# Design review: a minibinder against the rhodanese domain of rice arsenate reductase 2.1

The binder covers an exposed β-strand edge and a neighboring hydrophobic patch on the rhodanese domain of arsenate reductase 2.1 from Oryza sativa subsp. japonica. Polar side chains line the rim of this surface.

Target sequence: SNPRVAIIDVRDEERSYQAHIGGSHHFSSRSFAARLPELARATGDKDTVVFHCALSKVRGPSCAKMFSDYLSETKEESGTKNIMVLERGFNGWELSGQPVCR

Starting binder: MRRRGRGERHTKVSFLSDPITGLAGVRVDRIEGDGPPRKRLRLRPADPASGEPETVREVPADISAADLFAHALALMEAFRRRVRRRRQ

Computed backbone of the complex, before any changes:
Amino acid sequence: SNPRVAIIDVRDEERSYQAHIGGSHHFSSRSFAARLPELARATGDKDTVVFHCALSKVRGPSCAKMFSDYLSETKEESGTKNIMVLERGFNGWELSGQPVCR
Amino acid sequence: MRRRGRGERHTKVSFLSDPITGLAGVRVDRIEGDGPPRKRLRLRPADPASGEPETVREVPADISAADLFAHALALMEAFRRRVRRRRQ
Repeated sequence: SNPRVAIIDVRDEERSYQAHIGGSHHFSSRSFAARLPELARATGDKDTVVFHCALSKVRGPSCAKMFSDYLSETKEESGTKNIMVLERGFNGWELSGQPVCR
Repeated sequence: MRRRGRGERHTKVSFLSDPITGLAGVRVDRIEGDGPPRKRLRLRPADPASGEPETVREVPADISAADLFAHALALMEAFRRRVRRRRQ
């Protein structure tokens, strides 16, 4: 079955010259705070939103926390029940042989 | 192709974490041995003293990205339901 999952790639320049996870949406970390309302609208029908950057040590977890705080502060209904981080980021995904798009 | 097996090997790969609750994470291990390659998803509670057991699910190594995410999320949701019930 097809779960209601959105994958949010918060890499910056890497997105333009590296591969990516198929179906992922690019919300660059540099402009992430400004685009929170857009992200909330784009993911309102998703059960789970998964964040990642290159390594998921800084940018990914920070954006995930920021999004969680945003949803709590707005008090608008959102279908999102889970906010997760893809550990080891895109680099780990690619190194472990998982499928990518170019 | 090497004929001599290396025995069963685990390449530990952290896969999904819950940065908000911090209650558990899911790892994916690639299992290589004499049989076909497999992936093992393991949910580990963050607090080893919690008494909550690890849970495990095995899938074929060639699983799609969508299915891999679906299995990992199912483990996490089941864990959250167990913890929520006990905290009531």

All structures and binding effects described here are computed, with none measured experimentally.

In the starting model, the binder's first strand pairs with the backbone of target V85 and E87. Its helix lays F69 against target I7, V50, L86 and W93. Each candidate is compared with the baseline, the best design up to that point. Residues belong to the binder unless identified as the target's.

## The paired strand and the helix face

S14G+F15A+L16F+D67E comes out about level with the baseline, which stays in place. A15 keeps the backbone hydrogen bond to target E87 but gives up packing on target L86 and W93, while the larger F16 adds target M84 and L86. These gains and losses may offset each other.

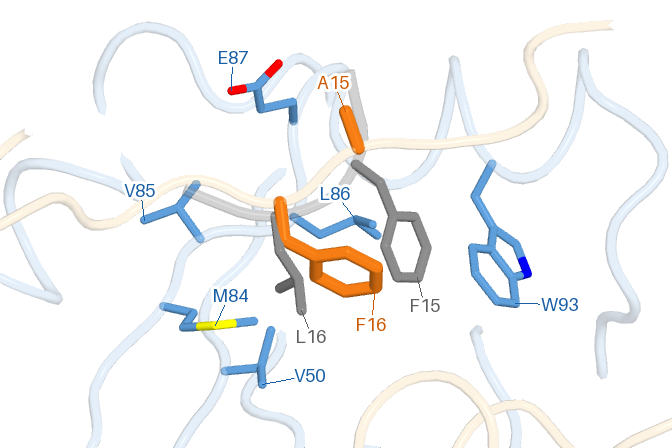
L16F and F15A are shown near target V50, M84, L86 and W93, with old side chains in gray, new ones in orange and target residues in blue. The close-ups each come from a single predicted structure, whose polar contacts are dashed; the text goes by what most predictions agree on, which may be fewer bonds.

A66V+L73F is favored by the calculation and becomes the baseline. V66 reaches target I7, where alanine has no stable contact, plausibly extending the hydrophobic interface. F73 keeps target T48 and exchanges target M84 for D47 and N82. Neither mutation is tested alone.

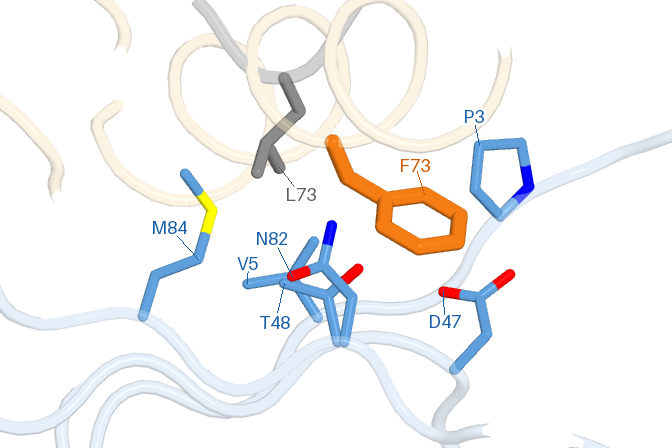
L73F appears beside target D47, T48, N82 and M84.

The calculation disfavors F15I+F69L. The model cannot place this binder reliably, so its contacts are unknown. In the baseline, F15 lies against target E87 and F69 spans the hydrophobic patch; losing either ring could contribute.

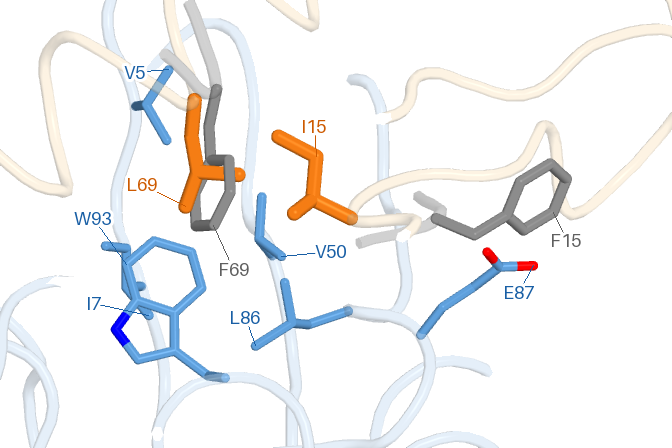
F69L and F15I are drawn with target I7, V50, L86, E87 and W93.

F15T+L16I+K39Y+D67E is strongly favored, and all four mutations carry forward. T15 preserves the backbone bond to target E87, and position 16 shifts from target L86 to M84. Y39 adds packing to the hydrogen bond with target Q98, while E67 only grazes target P3. Nearby, K12 and V13 gain backbone hydrogen bonds to target R88. Threonine and isoleucine are β-branched and may stabilize the paired strand, although no single mutation can be credited.

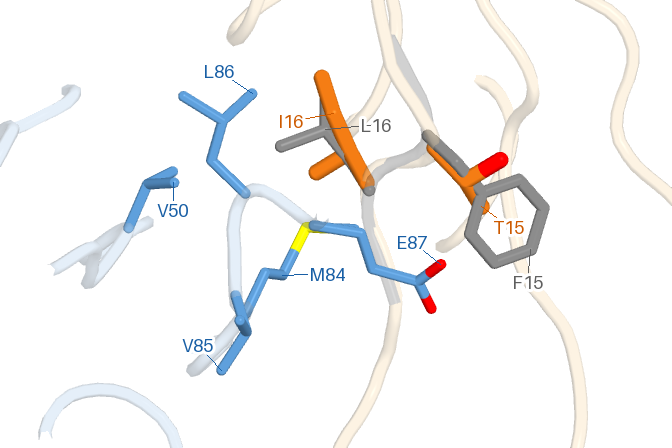
F15T and L16I are shown along target M84, V85, L86 and E87.

S17H+Y39H is disfavored. S17 bonds to the backbone of target V85 and also to target E87, whereas H17 holds no lasting contact. H39 scarcely reaches target Q98. The binder shifts so that K12 pairs with target E87, suggesting that one or both replaced residues help set the strand's register.

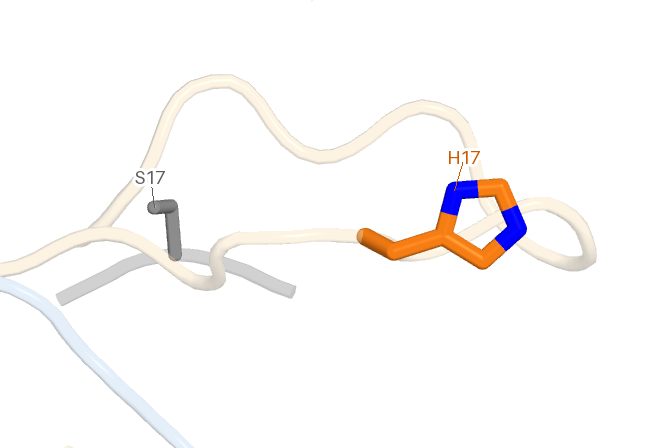
S17H is shown with the old binder superimposed on the new pose.

## The hydrophobic patch and its neighbors

With T11Y+S14Y+A65I+F69Y, the design is strongly disfavored by the calculation. No dependable binding geometry emerges. Every mutation enlarges an interface residue, including A65 against target W93 and S14 against target L86, so crowding is a possible cause.

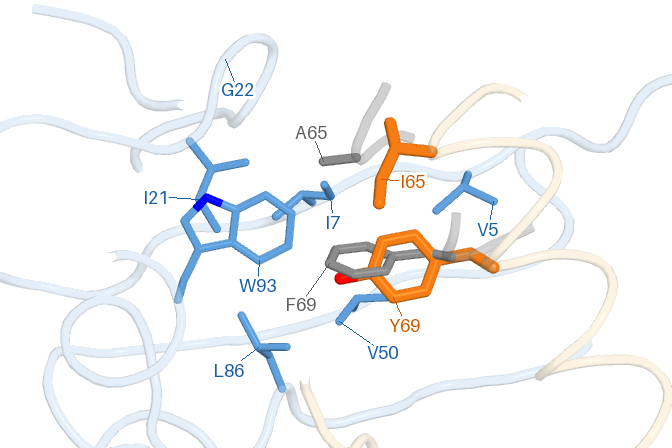
F69Y and A65I appear with target I7, I21, V50, L86 and W93.

S17F+V66M+F69Y+F73S is also heavily disfavored. F17 packs against target M84 and L86 but loses both of the serine's hydrogen bonds. M66 only brushes target I7, and S73 trades packing for a hydrogen bond to target T48. Y69 loses target L86 and W93, perhaps because its hydroxyl is poorly suited to nonpolar surroundings.

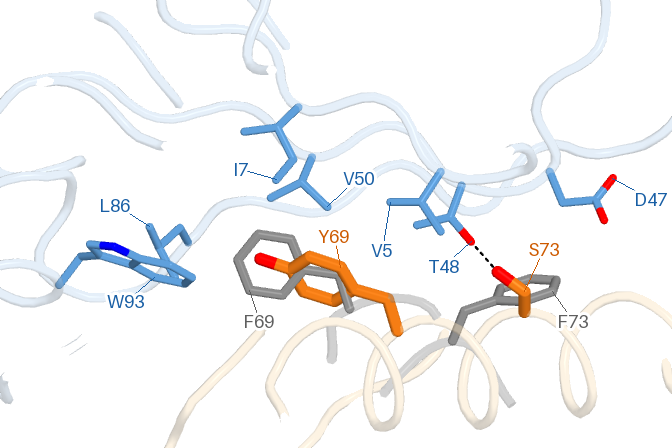
F69Y and F73S are drawn with target V5, I7, T48, V50, L86 and W93.

The calculation strongly disfavors F69G+A70S. The binder's placement becomes uncertain. Glycine removes the side chain covering the patch and tends to destabilize helices, while serine adds polarity where A70 meets target P3. Loss of the ring is the likelier cause, though it is not isolated.

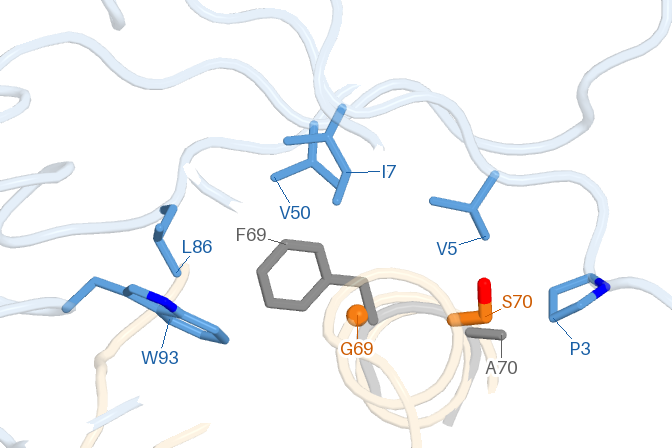
F69G and A70S are overlaid on the earlier design's pose, near target P3, I7, V50 and W93.

## The strand's end and the adjoining loop

I16L+I20E makes little difference, and the baseline is retained. L16 touches target V50 and L86 as well as M84. In the loop, E20 loses isoleucine's packing on target K65 and S68 and sits near the like charge of target D69, which may cancel any benefit.

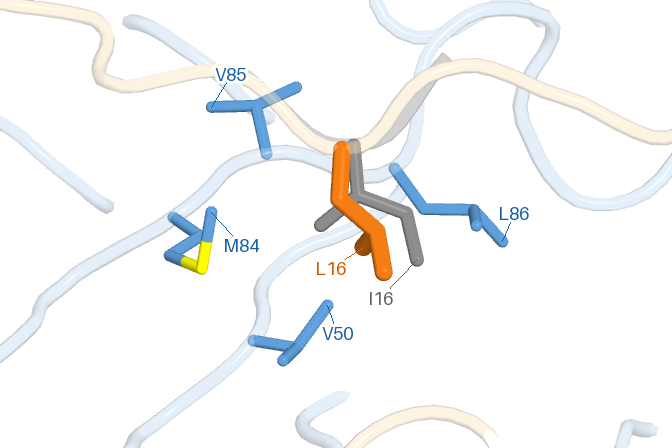
I16L is shown beside target V50, M84, V85 and L86.

D18Y+E67L is disfavored by a wide margin. The model finds no convincing pose, yet D18 and E67 only skim target I83 and P3, respectively, in the baseline. The contacts do not explain this result.

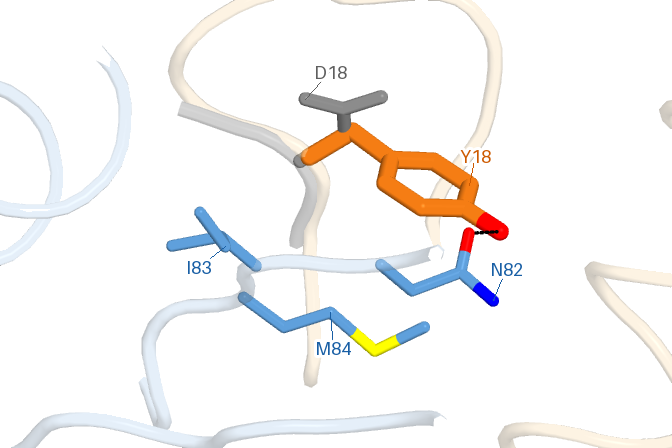
D18Y appears near target N82, I83 and M84.

## The helix face and the polar rim

K12R+I16K+A65S+F69Q is strongly disfavored by the calculation. The complex cannot be modelled with confidence. Three nonpolar residues that cover target M84, W93 and the rest of the patch become polar or charged, which probably makes them costly to bury.

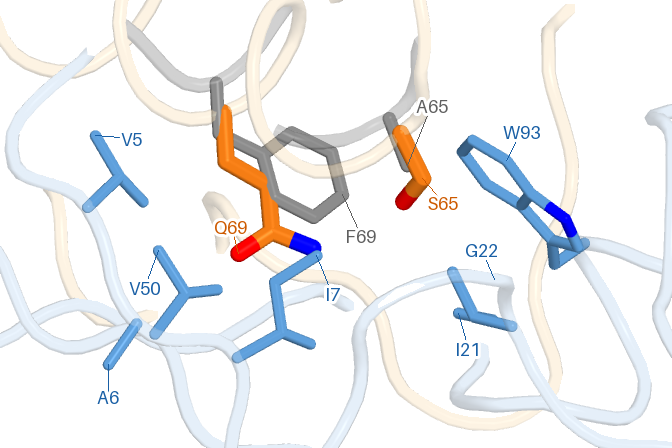
F69Q and A65S are superimposed on the earlier design's pose, with target I7, I21, V50 and W93.

The calculation favors K12Y+F73A, making it the new baseline. Y12 keeps the backbone hydrogen bond to target R88 and now packs against that residue, as aromatic rings often do with arginine. A73 retains only target T48, while I16 gains target L86. A large side chain at 73 therefore seems dispensable, although the benefit could come from either mutation.

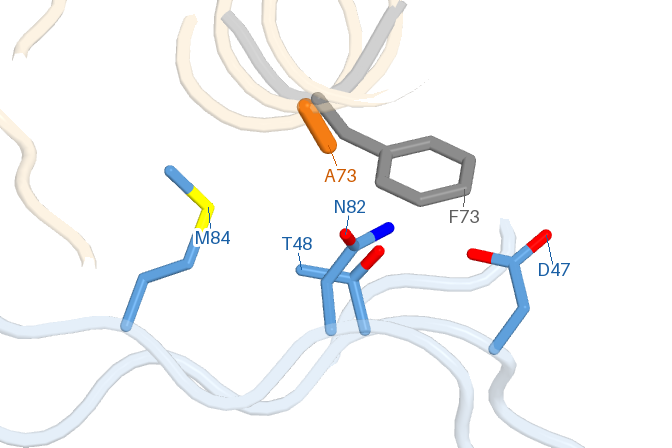
F73A is drawn with target D47, T48, N82 and M84.

I16Y+I20E+F69L+M76Y is neither favored nor disfavored, and is not carried forward. L69 keeps target I7, V50 and L86 but loses target W93. Y16 reaches target T48 and V50, and Y76 stays on target M84. E20 forms a salt bridge with target K65 while lying near target D69. Leucine is thus tolerated at 69 here, possibly because the larger Y16 compensates.

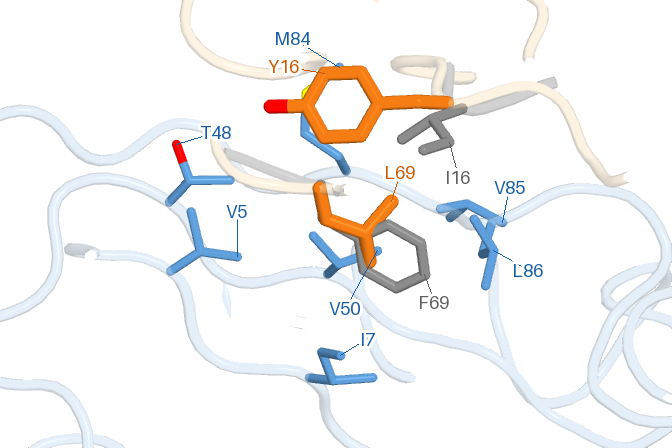
F69L and I16Y are shown among target I7, T48, V50, M84 and L86.

## The first strand and its surroundings

T11F+T15Y+I16Y+E77W is disfavored by the calculation. The strand slips: position 15 leaves target E87 for N82, and Y16 pairs with the backbone of target I83. F11 reaches target L86 and W93, and W77 bonds to target D47 and T48. These new contacts apparently do not make up for the original pairing.

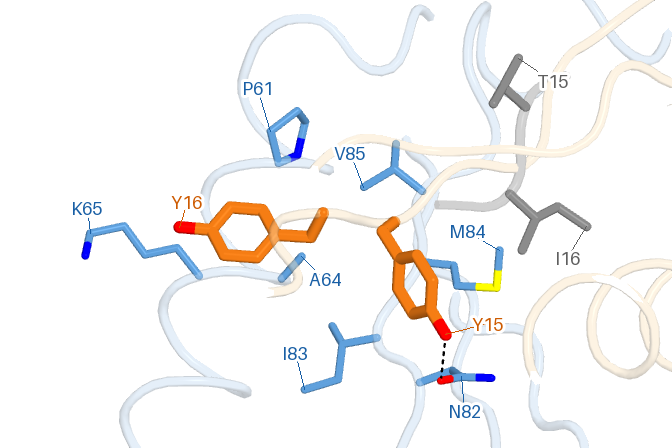
I16Y and T15Y appear near target A64, K65, N82 and I83, with the old binder laid over the new pose.

V13K+D18Y is likewise disfavored. K13 retains the backbone bond to target R88 but loses valine's packing on target W93 and Q98, suggesting that a compact nonpolar residue fits better. Y18 gains contact with target N82 and I83, but both candidates containing it fall behind, so it may share responsibility.

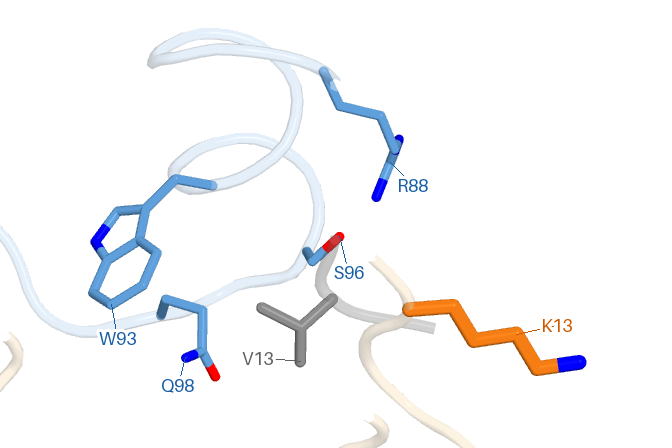
V13K is drawn beside target R88, W93, S96 and Q98.

The calculation disfavors Y12Q+F69Q. Q12 keeps its backbone bond to target R88 without the packing that tyrosine provides. Q69 still meets target I7 and V50 but no longer target L86 or W93. Reduced packing at either site could account for the decline.

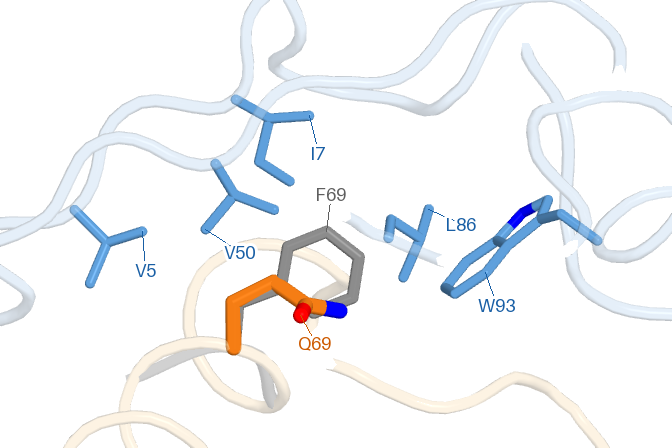
F69Q is shown with target V5, I7, V50, L86 and W93.

Y12W+R30N leaves the ranking essentially unchanged, so the baseline stands. W12 reproduces tyrosine's contacts with target R88, suggesting that either ring serves. N30 loses arginine's hydrogen bond to target Q98 at no evident net cost.

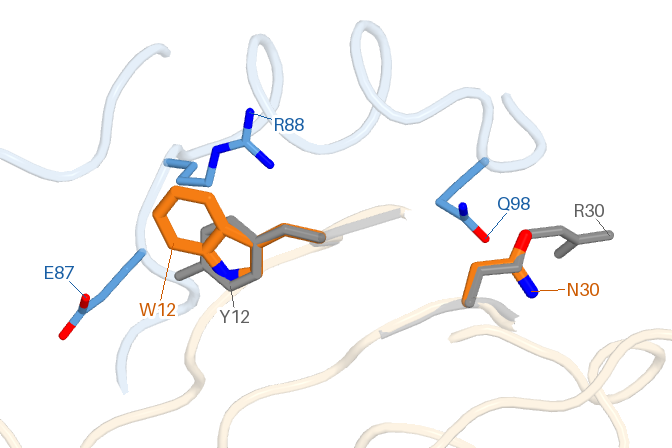
Y12W and R30N appear with target E87, R88 and Q98.

## The interface as a whole

The best design combines A66V from the first accepted candidate with F15T+L16I+K39Y+D67E, K12Y and an alanine in place of the original L73. The calculation strongly favors it over the start, and its interface is predicted with confidence.

Final binder: MRRRGRGERHTYVSTISDPITGLAGVRVDRIEGDGPPRYRLRLRPADPASGEPETVREVPADISAVELFAHAAALMEAFRRRVRRRRQ

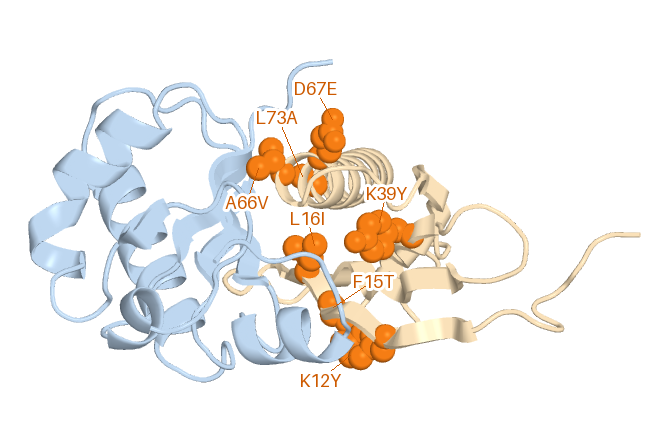
The final complex is shown with the target in pale blue, the binder in pale orange and side chains that differ from the start as orange spheres.

The predictions favor a binder strand held in register, with positions 15 and 17 paired to target E87 and V85, and backbone bonds from 12 and 13 to target R88. The preferred strand has an aromatic residue at 12, valine at 13, threonine at 15, a hydrophobic residue at 16 and serine at 17. At the rim, Y39 offers target Q98 both packing and a hydrogen bond.

On the helix, they favor phenylalanine at 69 across target I7, V50, L86 and W93, supported by the small nonpolar A65 and V66. Leucine at 69 is tolerated in one combination, and alanine suffices at 73.

Predicted binding is poorer in candidates with glycine, glutamine or tyrosine at 69, bulky residues at 17, lysine at 13 or 16, or tyrosine at 18. It also falls when added aromatics come with a slipped strand. Every candidate carries several mutations, so these positional preferences remain inferences from combinations.